# Mutating a nanobody against a DUF4314 protein

The target is a DUF4314 domain-containing protein from Planctomycetaceae.

Target sequence: MAGKTLTKLTAGTKVRVKDGTPLPEFPDTDCGGWTGEIMEHIGKKSSPRYVLQWDDNTVAQFDEEYIAQCEEKKLFHLMACFEAEELEVAE

Starting nanobody, numbered sequentially along the chain: EVQLVESGGGLVQAGGSLGLSCSASGLTFSNYDMGWYRQAPGKQREFVARISPDGNTNYADTVKGRFTISRDNAKNTVYLQMNSLKPEDTAVYYCSSILGNYPMYWGQGTLVTVSS

Backbone model:
Amino acid sequence: MAGKTLTKLTAGTKVRVKDGTPLPEFPDTDCGGWTGEIMEHIGKKSSPRYVLQWDDNTVAQFDEEYIAQCEEKKLFHLMACFEAEELEVAE
Amino acid sequence: EVQLVESGGGLVQAGGSLGLSCSASGLTFSNYDMGWYRQAPGKQREFVARISPDGNTNYADTVKGRFTISRDNAKNTVYLQMNSLKPEDTAVYYCSSILGNYPMYWGQGTLVTVSS
């Protein structure tokens, strides 16, 4: 029953996506273990969502097909949005 | 098809002001969190401002007190009023939108150049 009173993640906090989390916009892609940095929080304090920028290690895994699919969908491949309960602090 | 189109960019002297706008289509605008990011040459895209459907705002510390985000849901438009501009505000400014976690849409950007 995690997440009833979630710790707010501040901008600049390094995070990792929890195992078994589908990548938003790409439901067949499990992005568990992907790492990045919090850019902003969105929504109410009781149900916060976070925009992340993926770090260089994560971006290095992206191939041309994934980047092209992001462009087709009007997405920026270096960022994604997650709920607080899908993330954990890294390091 | 979702489209976000930024306008209002240009060349302005330090200390000046500039207003940006972003017109949205292909989405139910009143449901989306709308925002602005910017990217200077050779730097990562950084958060500037965001406004919720209910009008609640959030700003990056570097722009607080100088920039104001607002929205007009009847016109499907979000605005960024930039005052007291500095050379370090020079960047391409991107409009963004989010509903839930999916999807986070982006515009093509509008260039703002602040000369000293």

All structures and binding effects here are computed predictions that only experiments could confirm.

## Leu99Gly

Leu99, in the nanobody's CDR3 loop, only grazes target Arg49. With glycine in its place, the mutant comes out far ahead in the prediction and becomes the current lead. Gly99 makes a backbone hydrogen bond to Arg49, probably because shedding the side chain lets the loop bend closer.

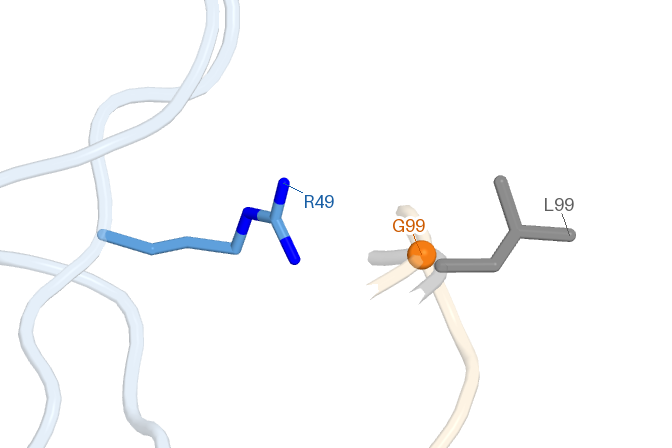
Leu99Gly beside target Arg49, with the old side chain in gray, the new residue in orange and the target in blue. Here and below, any dashes link polar atoms that lie close in one sampled model; the description keeps to bonds found in a majority of the models.

## Asp33Thr and Tyr105Trp

Asp33 in CDR1 forms a salt bridge with target Arg49, while Tyr105 in CDR3 hydrogen-bonds to target Glu25 and rests against Lys74 and Leu75. The double mutant is far inferior by the score. It cannot be placed reliably on the target, so contacts cannot tell us whether the lost charge or the larger ring matters.

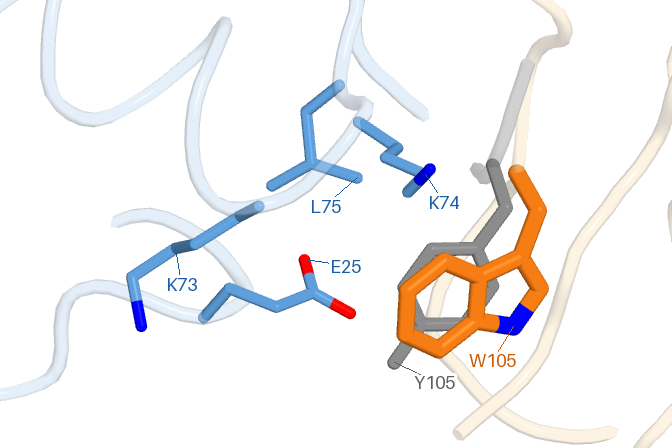
Tyr105Trp with target Glu25, Lys73, Lys74 and Leu75.

## Asn31Thr and Gly99Leu

Asn31 in CDR1 has no lasting target contact, whereas Gly99 holds the backbone bond to target Arg49. This mutant falls far behind the current lead in the prediction. Thr31 stays uninvolved, and the restored leucine loses the bond, making position 99 the likelier cause.

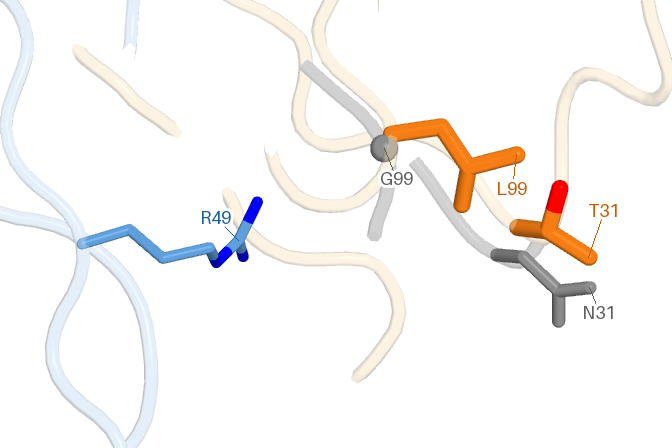
Gly99Leu and Asn31Thr, shown with target Arg49.

## Arg50Tyr and Met104Phe

Arg50 in CDR2 pairs its charge with target Glu40, and Met104 in CDR3 lies against target Val51. By the score, making both aromatic is far inferior.

Tyr50 touches target Ile42 and hydrogen-bonds to the Gly43 backbone. Phe104 keeps target Val51 and adds Ala80 and a backbone bond to Glu25. These gains may not repay the loss of the salt bridge and of framework Gln44's hydrogen bond to target Gln53.

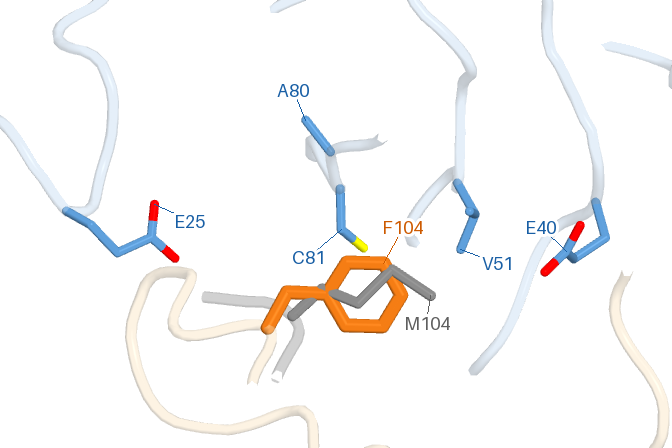
Met104Phe among target Glu25, Glu40, Val51, Ala80 and Cys81.

## Pro103Ala and Tyr105Asp

In CDR3, Pro103 sits against target Glu25 and Leu75, and Tyr105 contacts both of those plus Lys74. The prediction puts this mutant behind the current lead. Ala103 retains only Glu25, while Asp105 merely skims target residues 73 to 75. Two smaller side chains probably leave this patch poorly covered, even though aspartate's charge might seem to suit the nearby lysines.

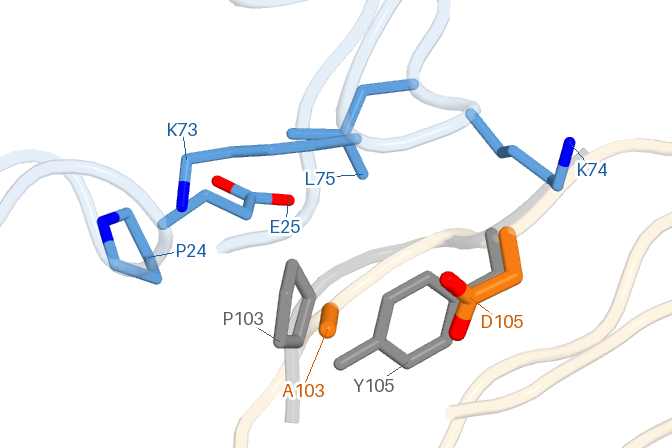
Tyr105Asp and Pro103Ala near target Pro24, Glu25, Lys74 and Leu75.

## Gly99Leu and Met104Phe

Gly99 bonds through its backbone to target Arg49, and Met104 touches target Val51. Enlarging both gives a mutant that is far inferior by the score. No dependable binding pose emerges, although the result fits the earlier preference for glycine at position 99.

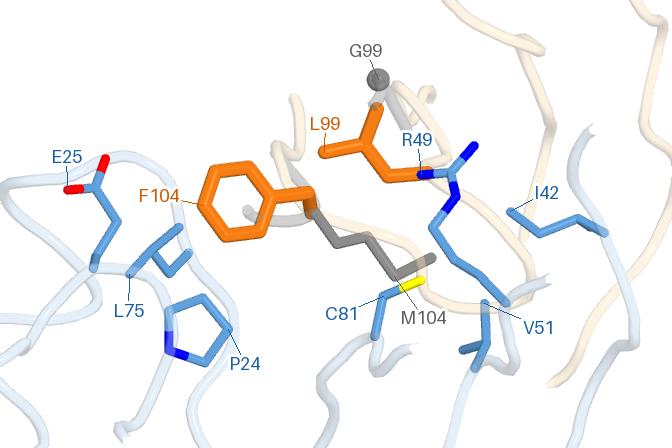
Met104Phe and Gly99Leu laid onto the earlier design's pose, near target Glu25, Arg49, Val51 and Cys81.

## Arg50Tyr and Pro103Thr

Arg50 supplies the salt bridge to target Glu40, and Pro103 leans on target Glu25 and Leu75. Together, these mutations come out behind in the prediction.

Thr103 and binder Asn101 both gain hydrogen bonds to Glu25. However, Tyr50 touches only target Ile42, and framework Tyr37 stops packing against Glu40. A poorer hold on that glutamate is a plausible cost shared by both Tyr50 mutants.

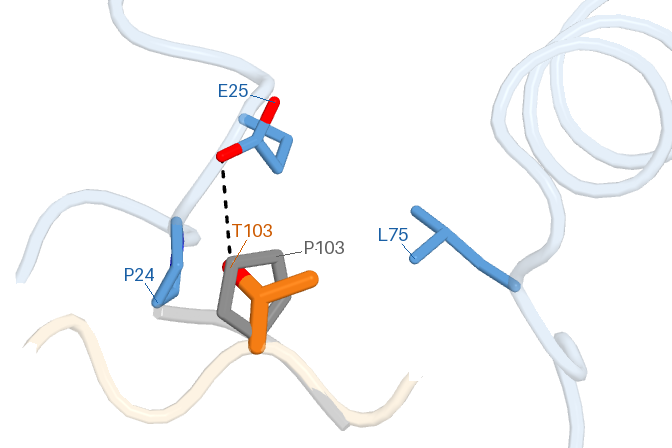
Pro103Thr with target Pro24, Glu25 and Leu75.

## Ile98Leu

Ile98, near the start of CDR3, nestles against target Ile42 and Cys81. Its isomer leucine proves far inferior by the score. Leu98 reaches the same partners, but binder Asp33 loses its salt bridge to target Arg49. The contacts do not readily explain so large an effect; perhaps isoleucine's branching next to the backbone helps shape the loop.

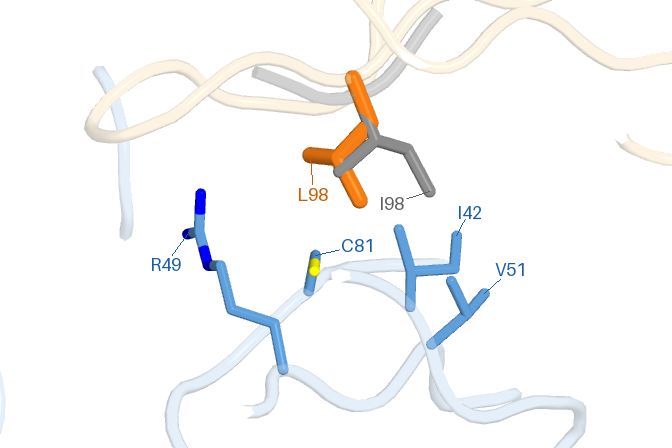
Ile98Leu among target Ile42, Arg49, Val51 and Cys81.

## Asp33Ser

This mutation changes only Asp33, the salt-bridge partner of target Arg49. The mutant comes out about level in the prediction and is not carried forward. Ser33 has no steady target contact, while binder Arg50 adds packing against target Glu40. The bridge from position 33 appears dispensable, so its loss probably does not explain Ile98Leu.

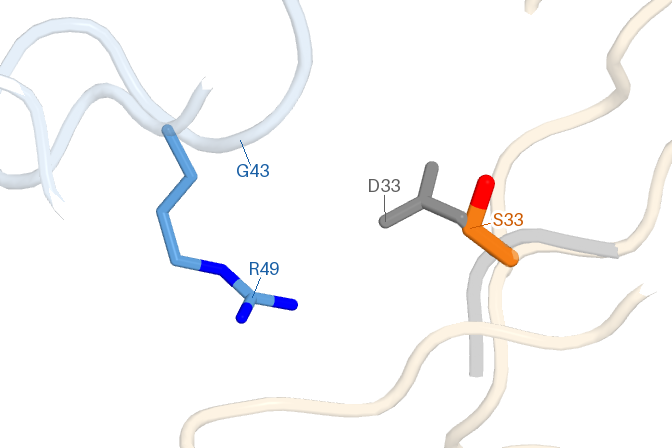
Asp33Ser near target Gly43 and Arg49.

## Tyr105Phe

Tyr105 hydrogen-bonds to target Glu25 and lies against Lys74 and Leu75. Removing its hydroxyl leaves the score essentially unchanged, and the current lead keeps tyrosine. Phe105 loses the bond but preserves the packing, which suggests that the ring is the useful part.

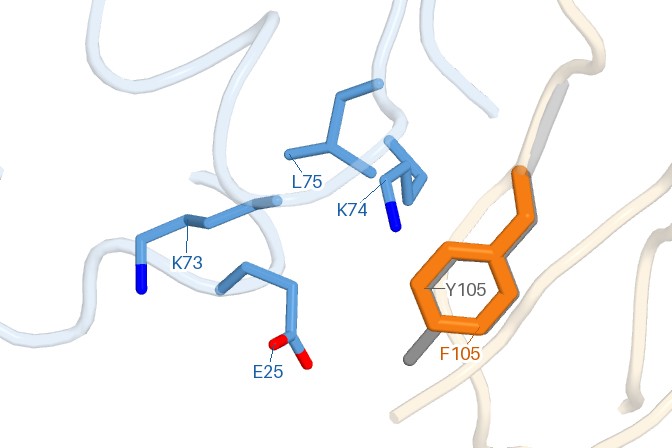
Tyr105Phe beside target Glu25, Lys73, Lys74 and Leu75.

## Ile98Thr and Gly99Asp

Ile98 contacts target Ile42 and Cys81, and its neighbor Gly99 bonds to target Arg49. With polar residues at both positions, the mutant lands far behind in the prediction.

Thr98 loses Cys81, Asp99 hardly reaches Arg49, and binder Asp33 loses its salt bridge. The new acid apparently gives up a backbone bond without gaining a charge pair, while threonine offers less hydrophobic surface.

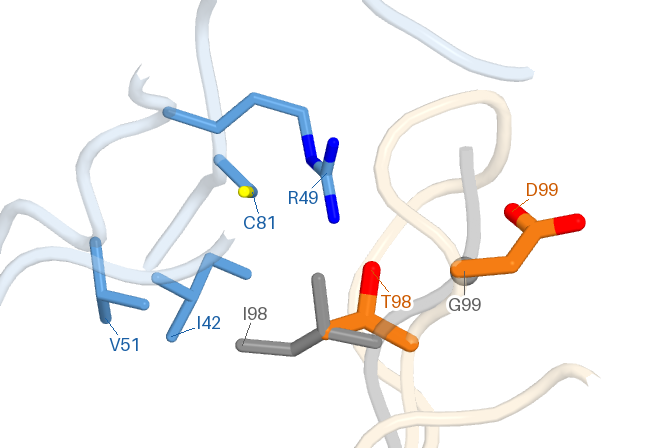
Ile98Thr and Gly99Asp with target Ile42, Arg49, Val51 and Cys81.

## Gly100Ser and Tyr102Leu

In the current lead's CDR3, Gly100 just brushes target Arg49, and Tyr102 has no consistent partner. This mutant is superior by the score and becomes the current lead.

The new residues make only light contact, Ser100 with target Arg49 and Glu83, and Leu102 with target Pro24. Elsewhere, binder Met104 gains a backbone bond to target Glu25 and packing against Ala80, and binder Asp33 meets target Ile42. The pair may therefore work indirectly, by seating the loop better.

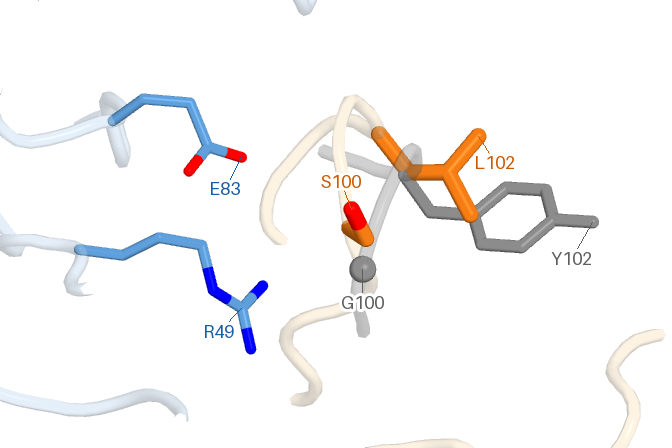
Tyr102Leu and Gly100Ser near target Arg49 and Glu83.

## Asn101Asp and Met104Leu

Asn101 in CDR3 lightly touches target Glu83. Met104 now fits against target Val51, Ala80 and Cys81, with its backbone bonded to Glu25. In the prediction, this mutant comes out behind.

Leu104 keeps only Val51, Asp101 sits near the like charge of Glu83, and binder Asp33 loses its salt bridge. Lost packing and repulsion could both contribute, despite new backbone bonds elsewhere.

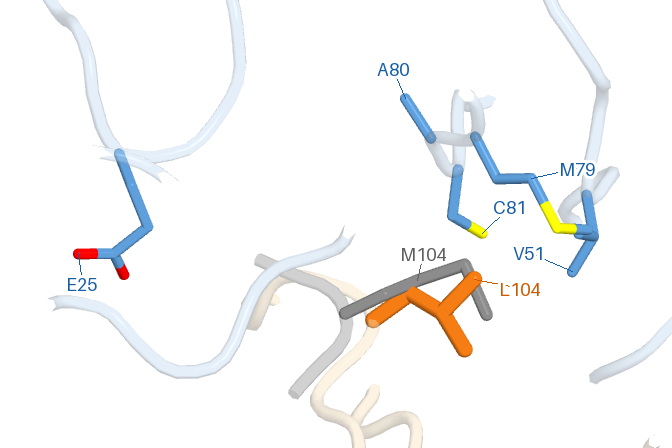
Met104Leu among target Glu25, Val51, Met79, Ala80 and Cys81.

## Asn101Asp and Pro103Ile

Asn101, at the edge of target Glu83, now changes along with Pro103, which contacts target Pro24, Glu25 and Leu75. The combination comes out ahead in the prediction, and both mutations join the current lead.

Asp101 this time grazes Pro24 instead of sitting by Glu83. Ile103 stays against Glu25, binder Leu102 gains packing on target Pro24 and Arg49, and binder Arg50 reaches target Ile42. Replacing the rigid proline may let the loop resettle, but neither mutation is tested alone, and the mutants carrying Ala103 or Thr103 show that removing proline is no guarantee.

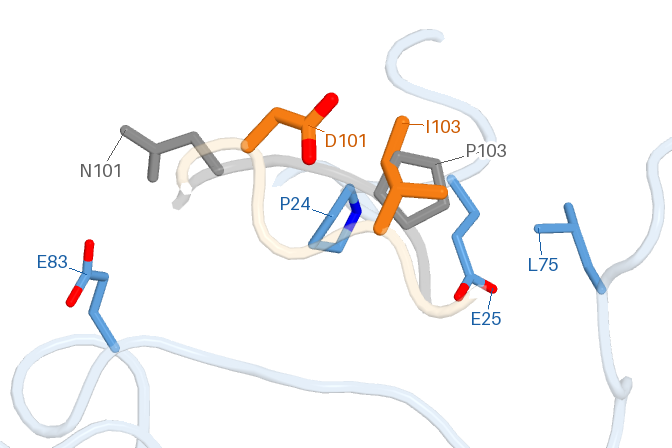
Pro103Ile and Asn101Asp with target Pro24, Glu25, Leu75 and Glu83.

## Ser100Gly and Ile103Pro

Ser100 now makes a backbone hydrogen bond to target Arg49, and Ile103 rests on target Glu25. Returning both to their starting residues is far inferior by the score. The mutant has no trustworthy pose to inspect. Since Gly100 and Pro103 are tolerated in earlier leads, their effect probably depends on the rest of the loop.

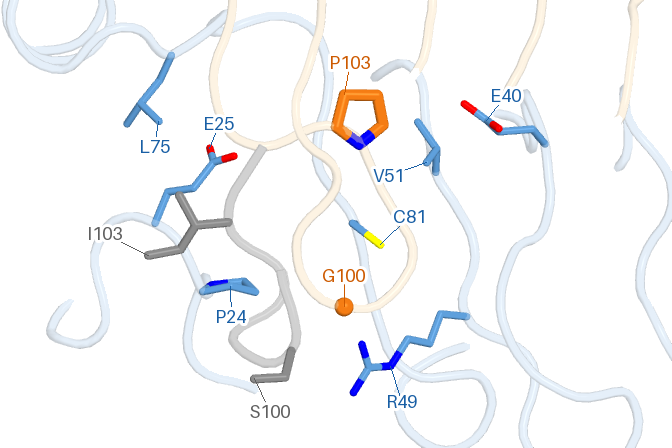
Ile103Pro and Ser100Gly laid onto the earlier design's pose, near target Pro24, Glu25, Arg49 and Leu75.

## Leu102Tyr and Met104Phe

Leu102 is surrounded by target Pro24, Arg49, Cys81, Phe82 and Glu83, while Met104 contacts target Glu25, Val51, Ala80 and Cys81. The prediction places this aromatic pair far behind the current lead.

Tyr102 retains only Arg49 and Cys81, and Phe104 only Val51. Binder Gly99 and Gln44 also lose their hydrogen bonds. The rings may be too bulky for the loop to sit as closely.

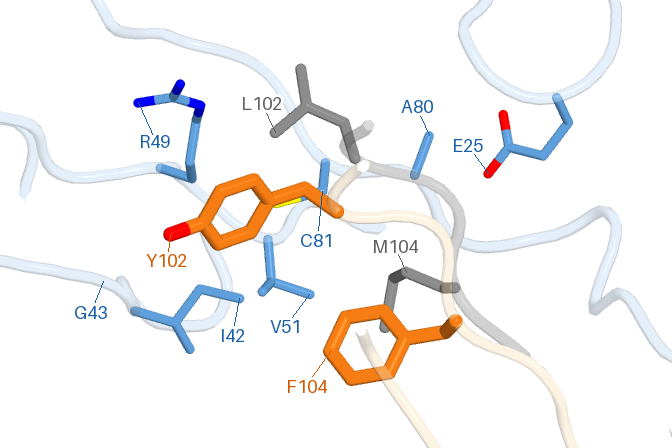
Leu102Tyr and Met104Phe with target Glu25, Arg49, Val51, Ala80 and Cys81.

## Asp33Met and Leu102Ile

Asp33 lies against target Ile42, and Leu102 sits among target Pro24, Arg49 and residues 81 to 83. By the score, this mutant is inferior.

Ile102 keeps the same partners, but Met33 scarcely meets Ile42. Binder Met104 loses its contacts with target Glu25 and Ala80, and binder Gln44 its bond to target Gln53. Either mutation could be nudging the nanobody out of position.

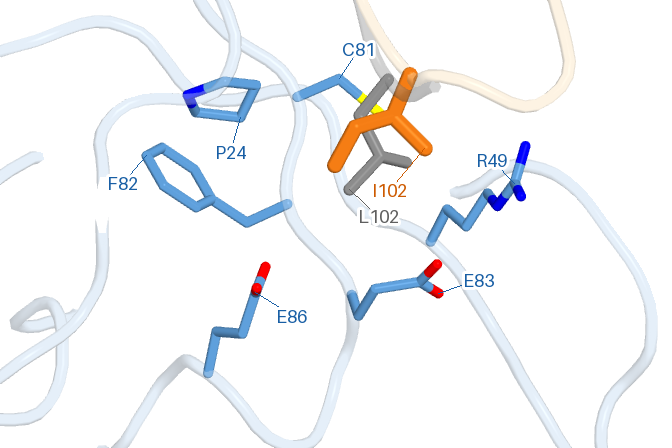
Leu102Ile among target Pro24, Arg49, Cys81, Phe82 and Glu83.

## Asp33Ala and Tyr105Val

Asp33 touches target Ile42, while Tyr105 covers target Lys74 and Leu75. Shrinking both leaves the mutant behind in the prediction. Ala33 has no stable contact, Val105 only skims the tyrosine's former partners, and binder Met104 loses its backbone bond to target Glu25. Given the earlier tolerance for Ser33, the missing ring is the likelier cause.

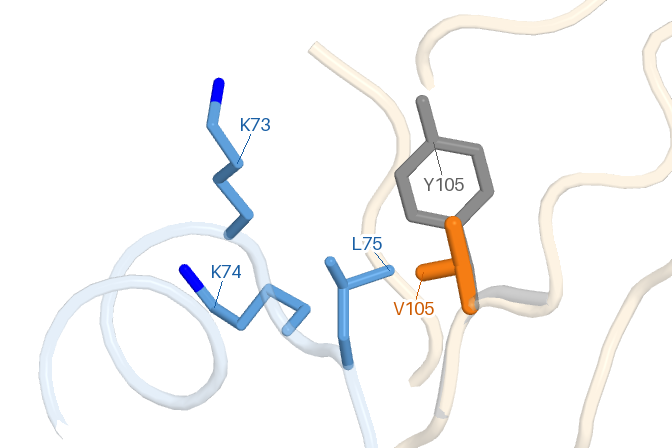
Tyr105Val beside target Lys73, Lys74 and Leu75.

## The resulting design

The best design carries Leu99Gly, Gly100Ser, Asn101Asp, Tyr102Leu and Pro103Ile, all in CDR3. It is far superior to the starting nanobody by the score, and its interface is predicted with confidence.

Final sequence: EVQLVESGGGLVQAGGSLGLSCSASGLTFSNYDMGWYRQAPGKQREFVARISPDGNTNYADTVKGRFTISRDNAKNTVYLQMNSLKPEDTAVYYCSSIGSDLIMYWGQGTLVTVSS

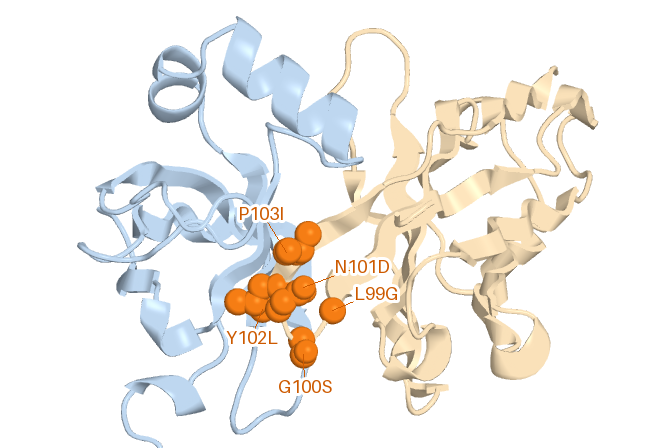
The final complex, with the target in pale blue, the nanobody in pale orange and the changed side chains as orange spheres.

## What this target wants from a binder

The predictions favor a CDR3 that brings its backbone up to target Arg49, through Gly99 and Ser100, and sets nonaromatic hydrophobic side chains around target Cys81. Binder Ile98, Leu102 and Met104 provide that packing, extending to target Ile42, Phe82 and Val51 respectively. Binder Asp101 and Ile103 are favored as a pair. Position 105 seems to need a tyrosine or phenylalanine ring against target Lys74 and Leu75.

Outside CDR3, the favored designs keep Arg50's positive charge at target Glu40, whereas the charge at binder position 33 looks optional. The framework, never mutated here, also carries part of the modelled interface: Tyr37 and Phe47 meet target Glu40, Gln44 bonds to target Gln53, and Trp106 lies against target Leu75, Phe76 and Met79.

The predictions most directly disfavor leucine at binder positions 98 and 99. Evidence from paired mutations also argues against polar residues there, tyrosine at 50, phenylalanine or leucine at 104, and small side chains at 105.